A nanobody against quinol monooxygenase YgiN

An arginine stands out at this site on YgiN, a long, positively charged side chain on a helix otherwise rich in acidic and nonpolar residues. The target is quinol monooxygenase YgiN from Eubacteriales, or possibly one domain of it, and the binder is a nanobody. All structures and binding outcomes here are computational estimates, and none has been measured.

Target sequence: MIIDLIKFTAKTDCIDSAIRAMKTQTAQNRRDEGCLMSHVFQSGRNPAELYMLLGWENREALEKHLAAPHDAEFRADMDDKIAGPPEFFDWTQLV

Starting nanobody: QVQLVESGGGLVQPGRSLRLSCAASGYTVSNAYVAWYRQAPGKQRELVASILGDGSTDYADSVKGRFTISRDNGKNTVYLQMNSLKPEDTAVYYCNVGGWRYWGQGTQVTVSS

The two are predicted to dock like this:
């Protein structure tokens, strides 16, 4: 399984709209072929820090998702709601 | 290792044209989502143009009809043709692949009389 963990820092006045956009994207991700999990989390210490955790069957499934029109729409929607570029984590699942 | 190299920026007069190139290595641009973004000084980075794996394109309203994104899969290169340039197009232009994951260093476009 390919783990794709992404941290978004929302602008202070855009937290709720960013969460709504991420919830919509999560529902779309679950329909993508090879999506094994798609979850959104909010930091309990900083409500502007939002995380998307994705699991993909393989690299090809992730790349098809990145090419999907709904992912491009999500990126366009999020660009004016985040304080800067998202942060990506290159993680390996151990258990 | 993914590397993106933008080129083709410069200083031009209003109404002129530029063609930006993004040469990719370590990442295949055929059938992939590829985007051009720009960032003016003191402004947020904005999406300019994107091309999807199926070849469909999308553009920001401010550039629609003036800019064209394309790719050459044989050269693993993405282009942004920028026509009828305006002072408000002045920015650093970035090529982006893999979602927000991979970026080039950017190329400066300055439109000034």
């Amino acid at each position: 399984m390919i783990i794709d963990l992404i941290k978004f820092t929302a602008k202070t006045d855009c937290i709720d709209s960013a969460i709504r956009a991420m919830k919509t994207q999560t529902a779309q991700n679950r329909r993508d072929e090879g999506c094994l999990m798609s979850h959104v989390f909010q930091s309990g210490r900083n409500p502007a820090e939002l995380y998307m955790l994705l699991g993909w069957e393989n690299r090809e499934a992730l790349e098809k998702h990145l090419a999907a029109p709904h992912d491009a729409e999500f990126r366009a929607d999020m660009d004016d709601k985040i304080a800067g570029p998202p942060e990506f984590f290159d993680w390996t699942q151990l258990v | 290792q993914v590397q993106l190299v933008e080129s083709g920026g410069g200083l031009v007069q209003p109404g002129r044209s530029l063609r930006l190139s993004c040469a990719a290595s370590g990442y295949t641009v055929s059938n992939a989502y590829v985007a051009w973004y720009r960032q003016a000084p003191g402004k947020q980075r904005e999406l300019v143009a994107s091309i999807l794996g199926d070849g469909s394109t999308d553009y920001a309203d401010s550039v629609k009809g003036r800019f064209t994104i394309s790719r050459d899969n044989g050269k693993n290169t993405v282009y942004l043709q920028m026509n009828s340039l305006k002072p408000e197009d002045t920015a650093v232009y970035y090529c982006n692949v893999g979602g927000w994951r991979y970026w080039g260093q950017g190329t400066q476009v300055t439109v000034s009389s």

Numbering runs sequentially along each chain and follows no antibody scheme. The arginine is the target's Arg75, and at the start the nanobody's Tyr33 and Trp100 both lie against it. Trp100 also meets target Phe8, Phe74, Met78, Pro86 and Phe88 and hydrogen-bonds to Asp79, while the nanobody's Arg101 forms a salt bridge with target Asp4. Every swap is in the nanobody, and each variant is compared with its parent, the best design so far.

1. Q: What do N31S and Y33L in CDR1 do together with G53Y in CDR2? A: The variant ranks far higher and becomes the parent. Ser31, like the asparagine before it, only grazes target Ala67. Leu33 keeps the tyrosine's contacts with target Ala72 and Arg75 and adds Ala76. Where Gly53 offered almost nothing, Tyr53 covers target Pro69, Ala72 and Glu73 and hydrogen-bonds to Glu73. The nanobody's Trp100 and Tyr37 gain contacts, while its Leu47 and Leu52 lose some. A closer fit along the helix is a plausible cause, though the three swaps share the credit.

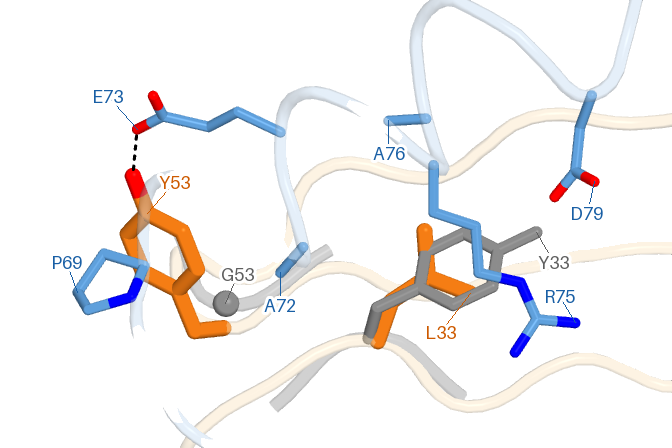
Y33L and G53Y near target Pro69, Ala72, Glu73 and Arg75, with the old binder overlaid on the new pose, old side chains gray, new ones orange and target residues blue. In every panel, a dashed line is a polar contact in that particular model; a bond that most other predictions lack is treated as absent in the text.

2. Q: How does L33Y fare with Y53L and, in CDR3, Y102P? A: It ranks far lower. No reliable pose emerges, so only the parent's contacts can guide us. The swaps replace both helix-facing side chains just introduced and remove Tyr102, which hydrogen-bonds to target Glu63 and rests on Leu66. Any of these could matter.

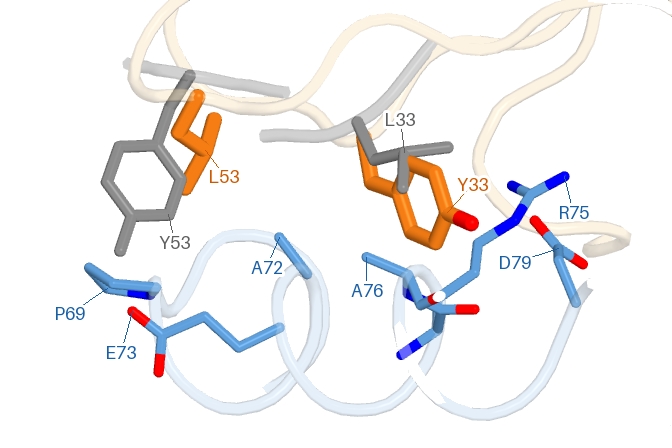
Y53L and L33Y overlaid on the parent's pose beside target Pro69, Ala72, Glu73 and Arg75.

3. Q: What happens with G99M in CDR3? A: The swap is computed to be strongly unfavorable. Gly99 hardly meets the target, whereas Met99 reaches its Leu66, Asp71 and Arg75. However, the nanobody's Leu33, Tyr37 and Tyr53 each lose a contact, even as its Gln44 gains target Ala83. The added bulk may nudge the nanobody off its seat, so local contacts come at a price.

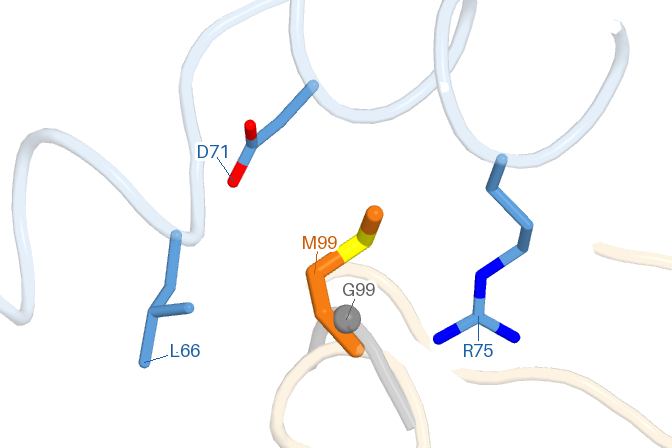
G99M with target Leu66, Asp71 and Arg75.

4. Q: What about V97H, also in CDR3? A: The variant ranks about level with the parent, which is retained. Valine and histidine both just brush target Arg75. The position seems too peripheral for this change of shape and polarity to matter.

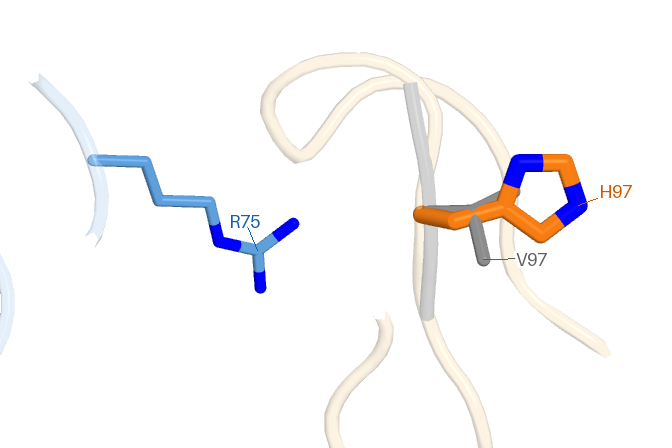
V97H beside target Arg75.

5. Q: How do A32P and L33E in CDR1 combine with N96D in CDR3? A: Together they rank far lower. Glu33 forms a salt bridge with target Arg75 and still meets Ala72, but gives up Ala76. Asp96 loses the asparagine's hydrogen bond to Arg75, and Pro32 loses a faint touch on Ala72. The nanobody's Tyr37, Leu47 and Leu52 also shed contacts. Pairing a charge with the arginine apparently cannot offset these losses.

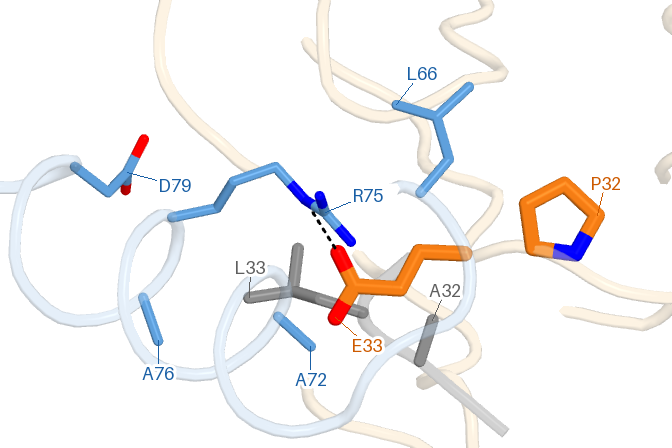
L33E and A32P with target Ala72, Arg75 and Ala76.

6. Q: What follows from Y27K, L33F and G99S? A: This set is computed to be highly unfavorable, and its pose is uncertain. In the parent, Tyr27 and Gly99 lie at the edge of contact, while Leu33 fits against target Ala72, Arg75 and Ala76. A rigid phenyl ring may suit that spot poorly, but the other swaps could equally be responsible.

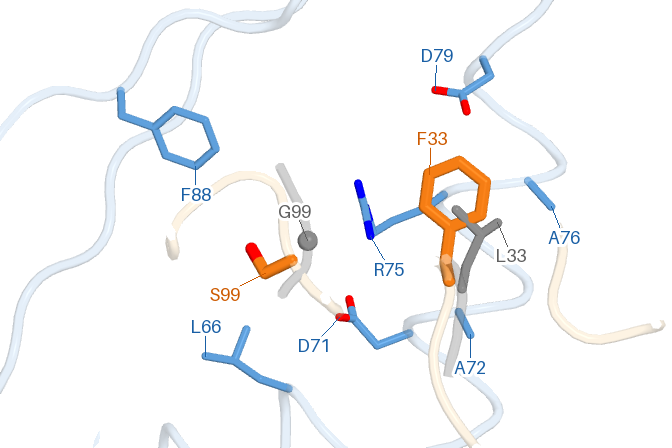
L33F and G99S near target Asp71, Ala72, Arg75 and Ala76.

7. Q: What does Y102R do on its own? A: It ranks far below the parent, with no dependable pose. Tyr102 offers a hydroxyl to target Glu63 and a ring to Leu66. Arginine could in principle pair with the glutamate, but a flexible, charged chain is probably a poor substitute for the ring.

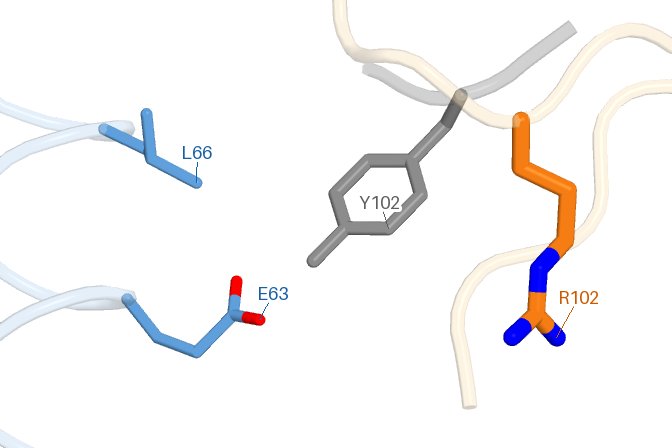
Y102R overlaid on the parent's pose beside target Glu63 and Leu66.

8. Q: How does CDR3 respond to G99L, W100F and R101I? A: The variant ranks much lower and cannot be placed with confidence. The parent's Trp100 spans a broad nonpolar patch of the target, including Phe8, Phe74, Met78, Ile82 and Phe88, and hydrogen-bonds to Asp79. Phenylalanine is smaller and lacks that donor. Ile101 cannot form the salt bridge to target Asp4, and Leu99 adds bulk, so there are several suspects.

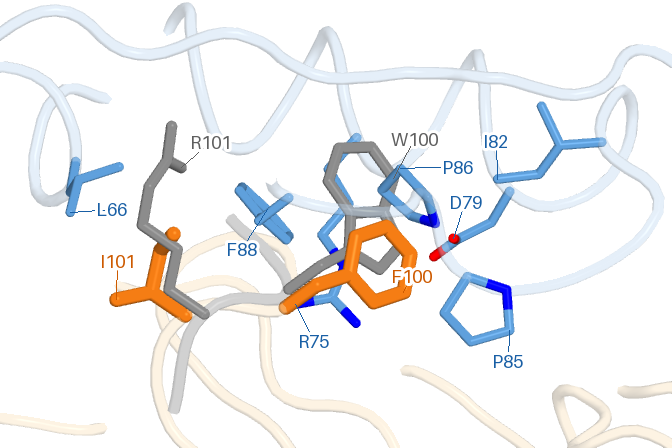
W100F and R101I overlaid on the parent's pose near target Leu66, Arg75, Asp79 and Phe88.

9. Q: And L52F in CDR2 with G99L and W100Y? A: These swaps are computed to be very unfavorable, again without a trustworthy pose. Tyrosine can donate a hydrogen bond, but its shape and reach differ from tryptophan's. Phe52 enlarges a leucine that rests on target Ala72. Since Leu99 accompanies both replacements of Trp100, neither variant measures the tryptophan's worth alone.

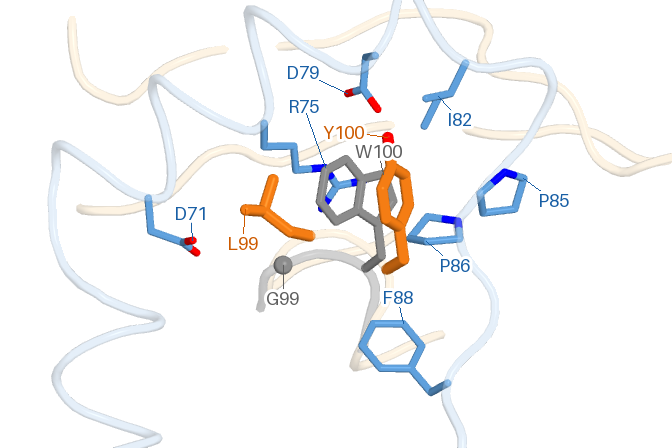
W100Y and G99L overlaid on the parent's pose near target Asp71, Arg75, Asp79 and Phe88.

10. Q: Where do Y27Q, Y53L and G99T place the design? A: It ranks lower. Gln27 only skims target Glu63 and Leu66. Leu53 meets target Ala67 and Ala72 but loses Pro69 and Glu73, including the hydrogen bond. Thr99 gains a hydrogen bond to target Asp71 and lies against Arg75, whose bond to the nanobody's Asn96 gives way to one with Ser50. The new polar contacts seem insufficient to repay the losses.

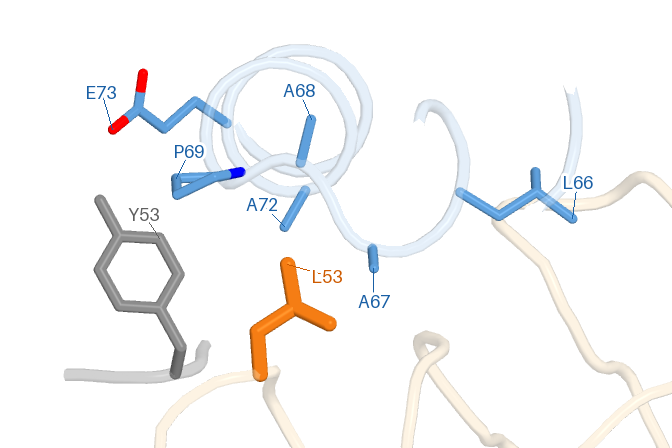
Y53L with target Ala67, Pro69, Ala72 and Glu73.

11. Q: What is the effect of R101L alone? A: The variant ranks far lower, and no clear pose is found. Arg101 does two jobs in the parent, pairing with target Asp4 and lying against Leu66 and Phe88. Leucine keeps nonpolar character but lacks the reach and charge, which suggests that the salt bridge matters.

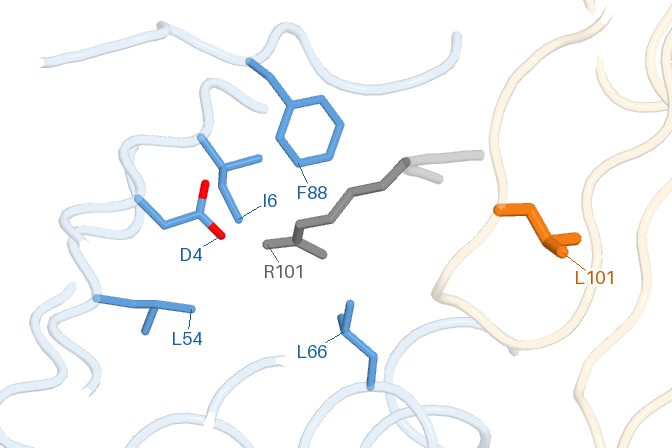
R101L overlaid on the parent's pose near target Asp4, Leu66 and Phe88.

12. Q: How about R101F? A: It is computed to be strongly unfavorable, with the pose unresolved. An aromatic ring might seem a match for target Leu66 and Phe88, but it offers Asp4 no partner. Greater nonpolar bulk does not appear to replace the charge.

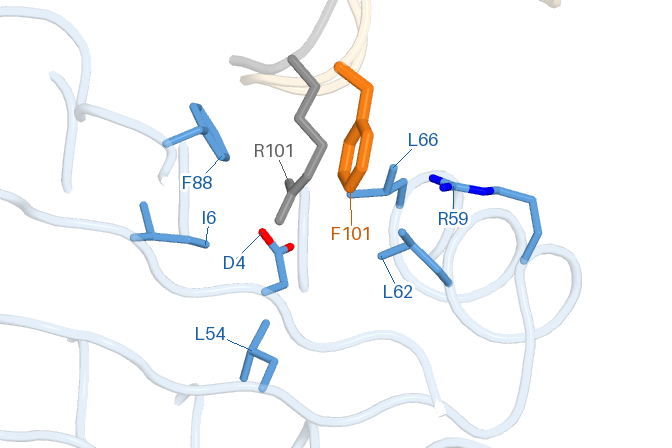
R101F overlaid on the parent's pose near target Asp4, Leu66 and Phe88.

13. Q: What comes of A35H, Y53F and Y102F? A: The combination ranks far lower and yields no convincing pose. Each phenylalanine keeps the ring but drops the hydroxyl, removing the means to bond with target Glu73 and Glu63, respectively. His35 also enlarges a residue close to target Arg75. Lost hydrogen bonds and crowding are both possible causes.

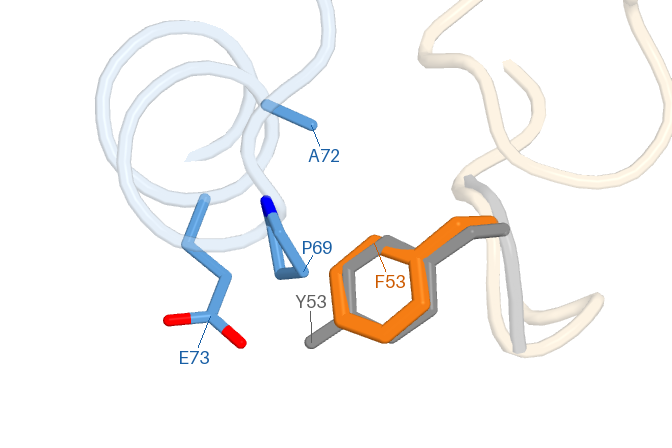
Y53F overlaid on the parent's pose beside target Pro69, Ala72 and Glu73.

14. Q: How do A32D, L33F and L52I fare? A: They are computed to be highly unfavorable, leaving the pose in doubt. All three parent residues touch target Ala72, although Ala32 does so only faintly. Adding a charge, a ring and a different branching pattern around one small nonpolar residue may spoil the fit.

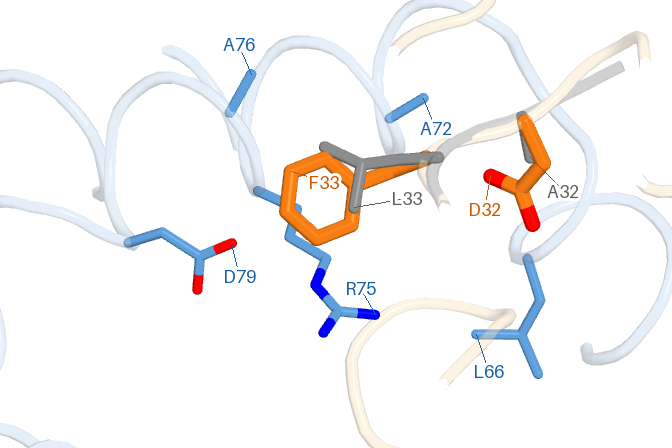
L33F and A32D overlaid on the parent's pose near target Ala72, Arg75 and Ala76.

15. Q: What does N96V do in CDR3? A: It ranks far below the parent. Valine cannot keep the asparagine's hydrogen bond to target Arg75, and the pose shifts. The nanobody gains contacts with target Glu63 and Ala67 but loses others with Ala76, Asp79 and Pro85. Since aspartate also loses this bond in variant 5, the neutral amide may help hold the nanobody in register.

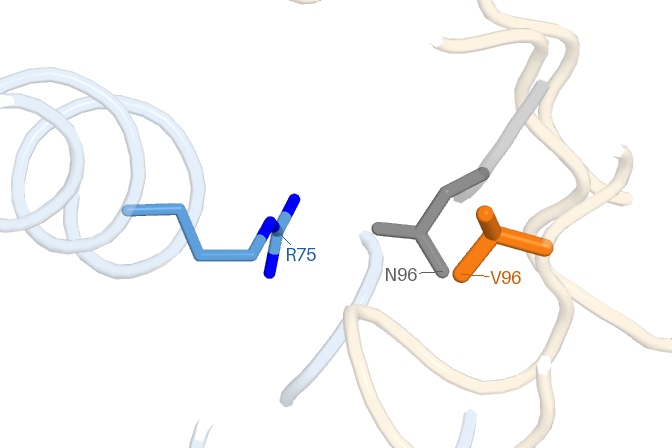
N96V beside target Arg75.

16. Q: What does Y27W do in CDR1? A: The swap is computed to be favorable, and this variant becomes the parent. Tyr27 scarcely reaches target Leu66, whereas Trp27 lies against both Leu66 and Ala67. The nanobody's Ala32 also gains Ala67, though its Leu52 leaves Ala72. The larger ring probably helps by covering nonpolar surface at the rim of the site.

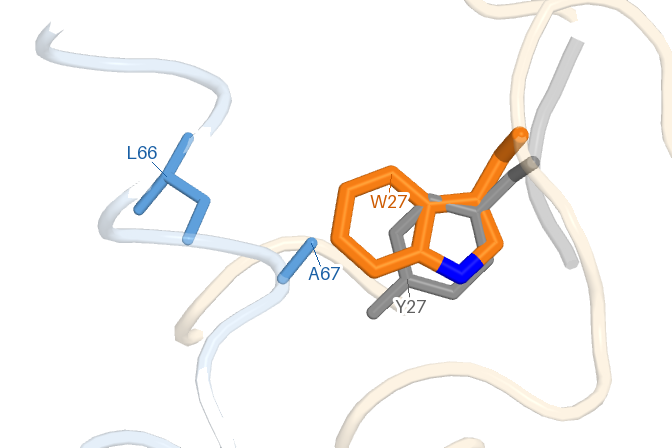
Y27W with target Leu66 and Ala67.

17. Q: What happens with W27L, Y53N and R101F? A: The variant ranks far lower and has no reliable pose. It removes the ring on target Leu66 and Ala67, the ring on Pro69 and Glu73, and the charge facing Asp4. R101F is already very costly alone in the earlier parent, so little can be learned about the other two.

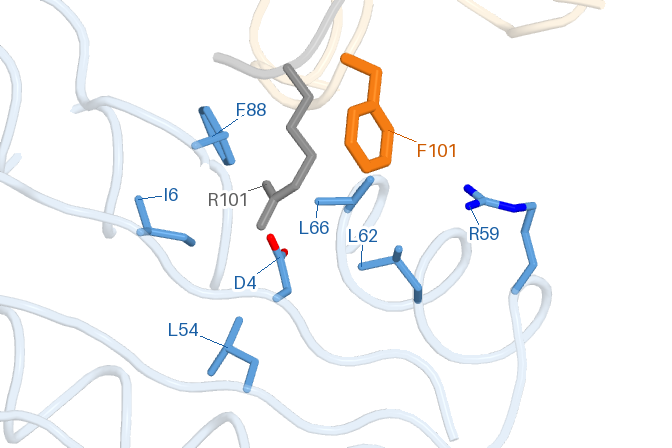
R101F overlaid on the parent's pose near target Asp4, Leu66 and Phe88.

18. Q: What is the effect of Y53L by itself? A: It is computed to be strongly unfavorable. Leu53 keeps target Pro69 but loses Ala72 and Glu73, along with the hydrogen bond, and the nanobody's Trp27 and Ala32 both leave target Ala67. This isolates the value of Tyr53, which probably lies in combining a broad ring with a hydroxyl. The milder drop in variant 10 comes with a different parent and companion swaps.

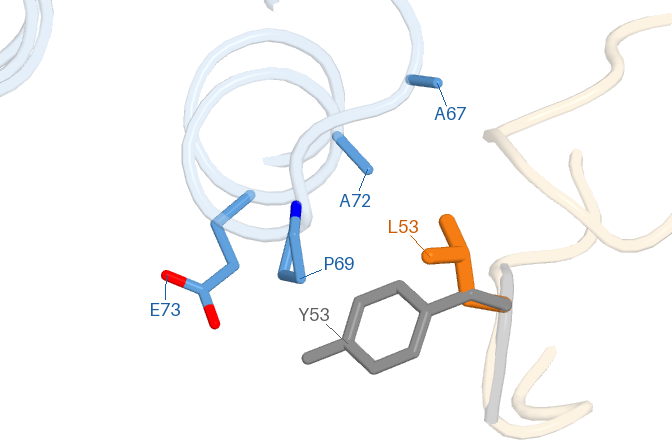
Y53L with target Ala67, Pro69, Ala72 and Glu73.

19. Q: How does S31D fare with G99P and R101V? A: The set ranks much lower, and no pose can be trusted. Asp31 adds charge near target Ala67, Pro99 restricts a flexible backbone, and Val101 removes the partner of target Asp4. The result fits the other losses of Arg101 without singling out a cause.

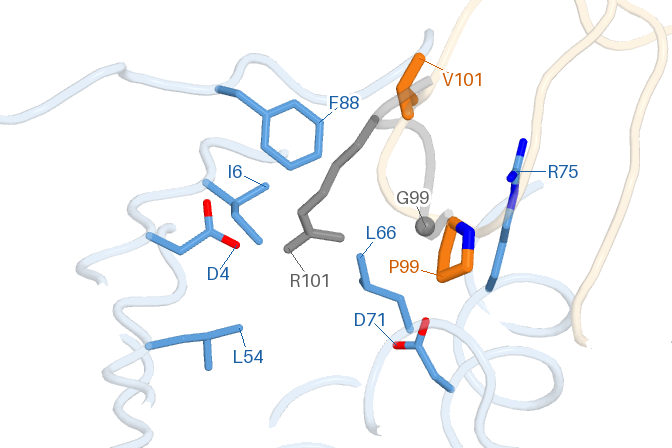
R101V and G99P overlaid on the parent's pose near target Asp4, Asp71, Arg75 and Phe88.

The best design overall is variant 16, which carries Y27W, N31S, Y33L and G53Y. It ranks far higher than the start, and its interface is predicted with confidence.

Final nanobody: QVQLVESGGGLVQPGRSLRLSCAASGWTVSSALVAWYRQAPGKQRELVASILYDGSTDYADSVKGRFTISRDNGKNTVYLQMNSLKPEDTAVYYCNVGGWRYWGQGTQVTVSS

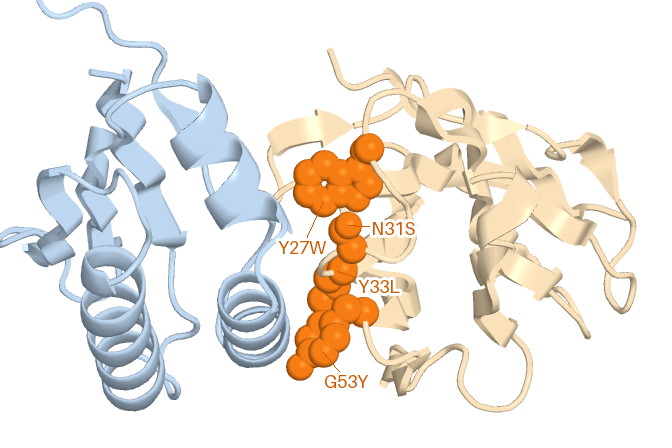
The final complex, with the target pale blue, the nanobody pale orange and side chains that differ from the start as orange spheres.

For this target, the predictions favor a CDR3 that combines nonpolar coverage with well-placed polar groups. Trp100 makes the broadest contact, covering the patch around target Phe8, Phe74, Met78 and Phe88 and bonding to Asp79, although it is never swapped alone. Beside it, Arg101 supplies a long, positive side chain for target Asp4, and Asn96 a neutral amide for target Arg75.

Along the helices, the predictions favor the nanobody's Tyr53 for target Pro69, Ala72 and Glu73, and its Trp27 for target Leu66 and Ala67. Leu33 suits the surface at target Ala72, Arg75 and Ala76, but its contribution is not isolated. Framework residues Tyr37, Arg45, Leu47 and Trp103 complete the interface around target Asp79 and Pro85. The nanobody's Tyr102 is best kept, since every variant replacing it ranks far lower, though it is not among the final design's main contacts.

The predictions argue against nonpolar replacements for the nanobody's Arg101 or Asn96, leucine in place of Tyr53, and bulk at Gly99. A new salt bridge or hydrogen bond is not expected to improve binding if the surrounding fit loosens to make it.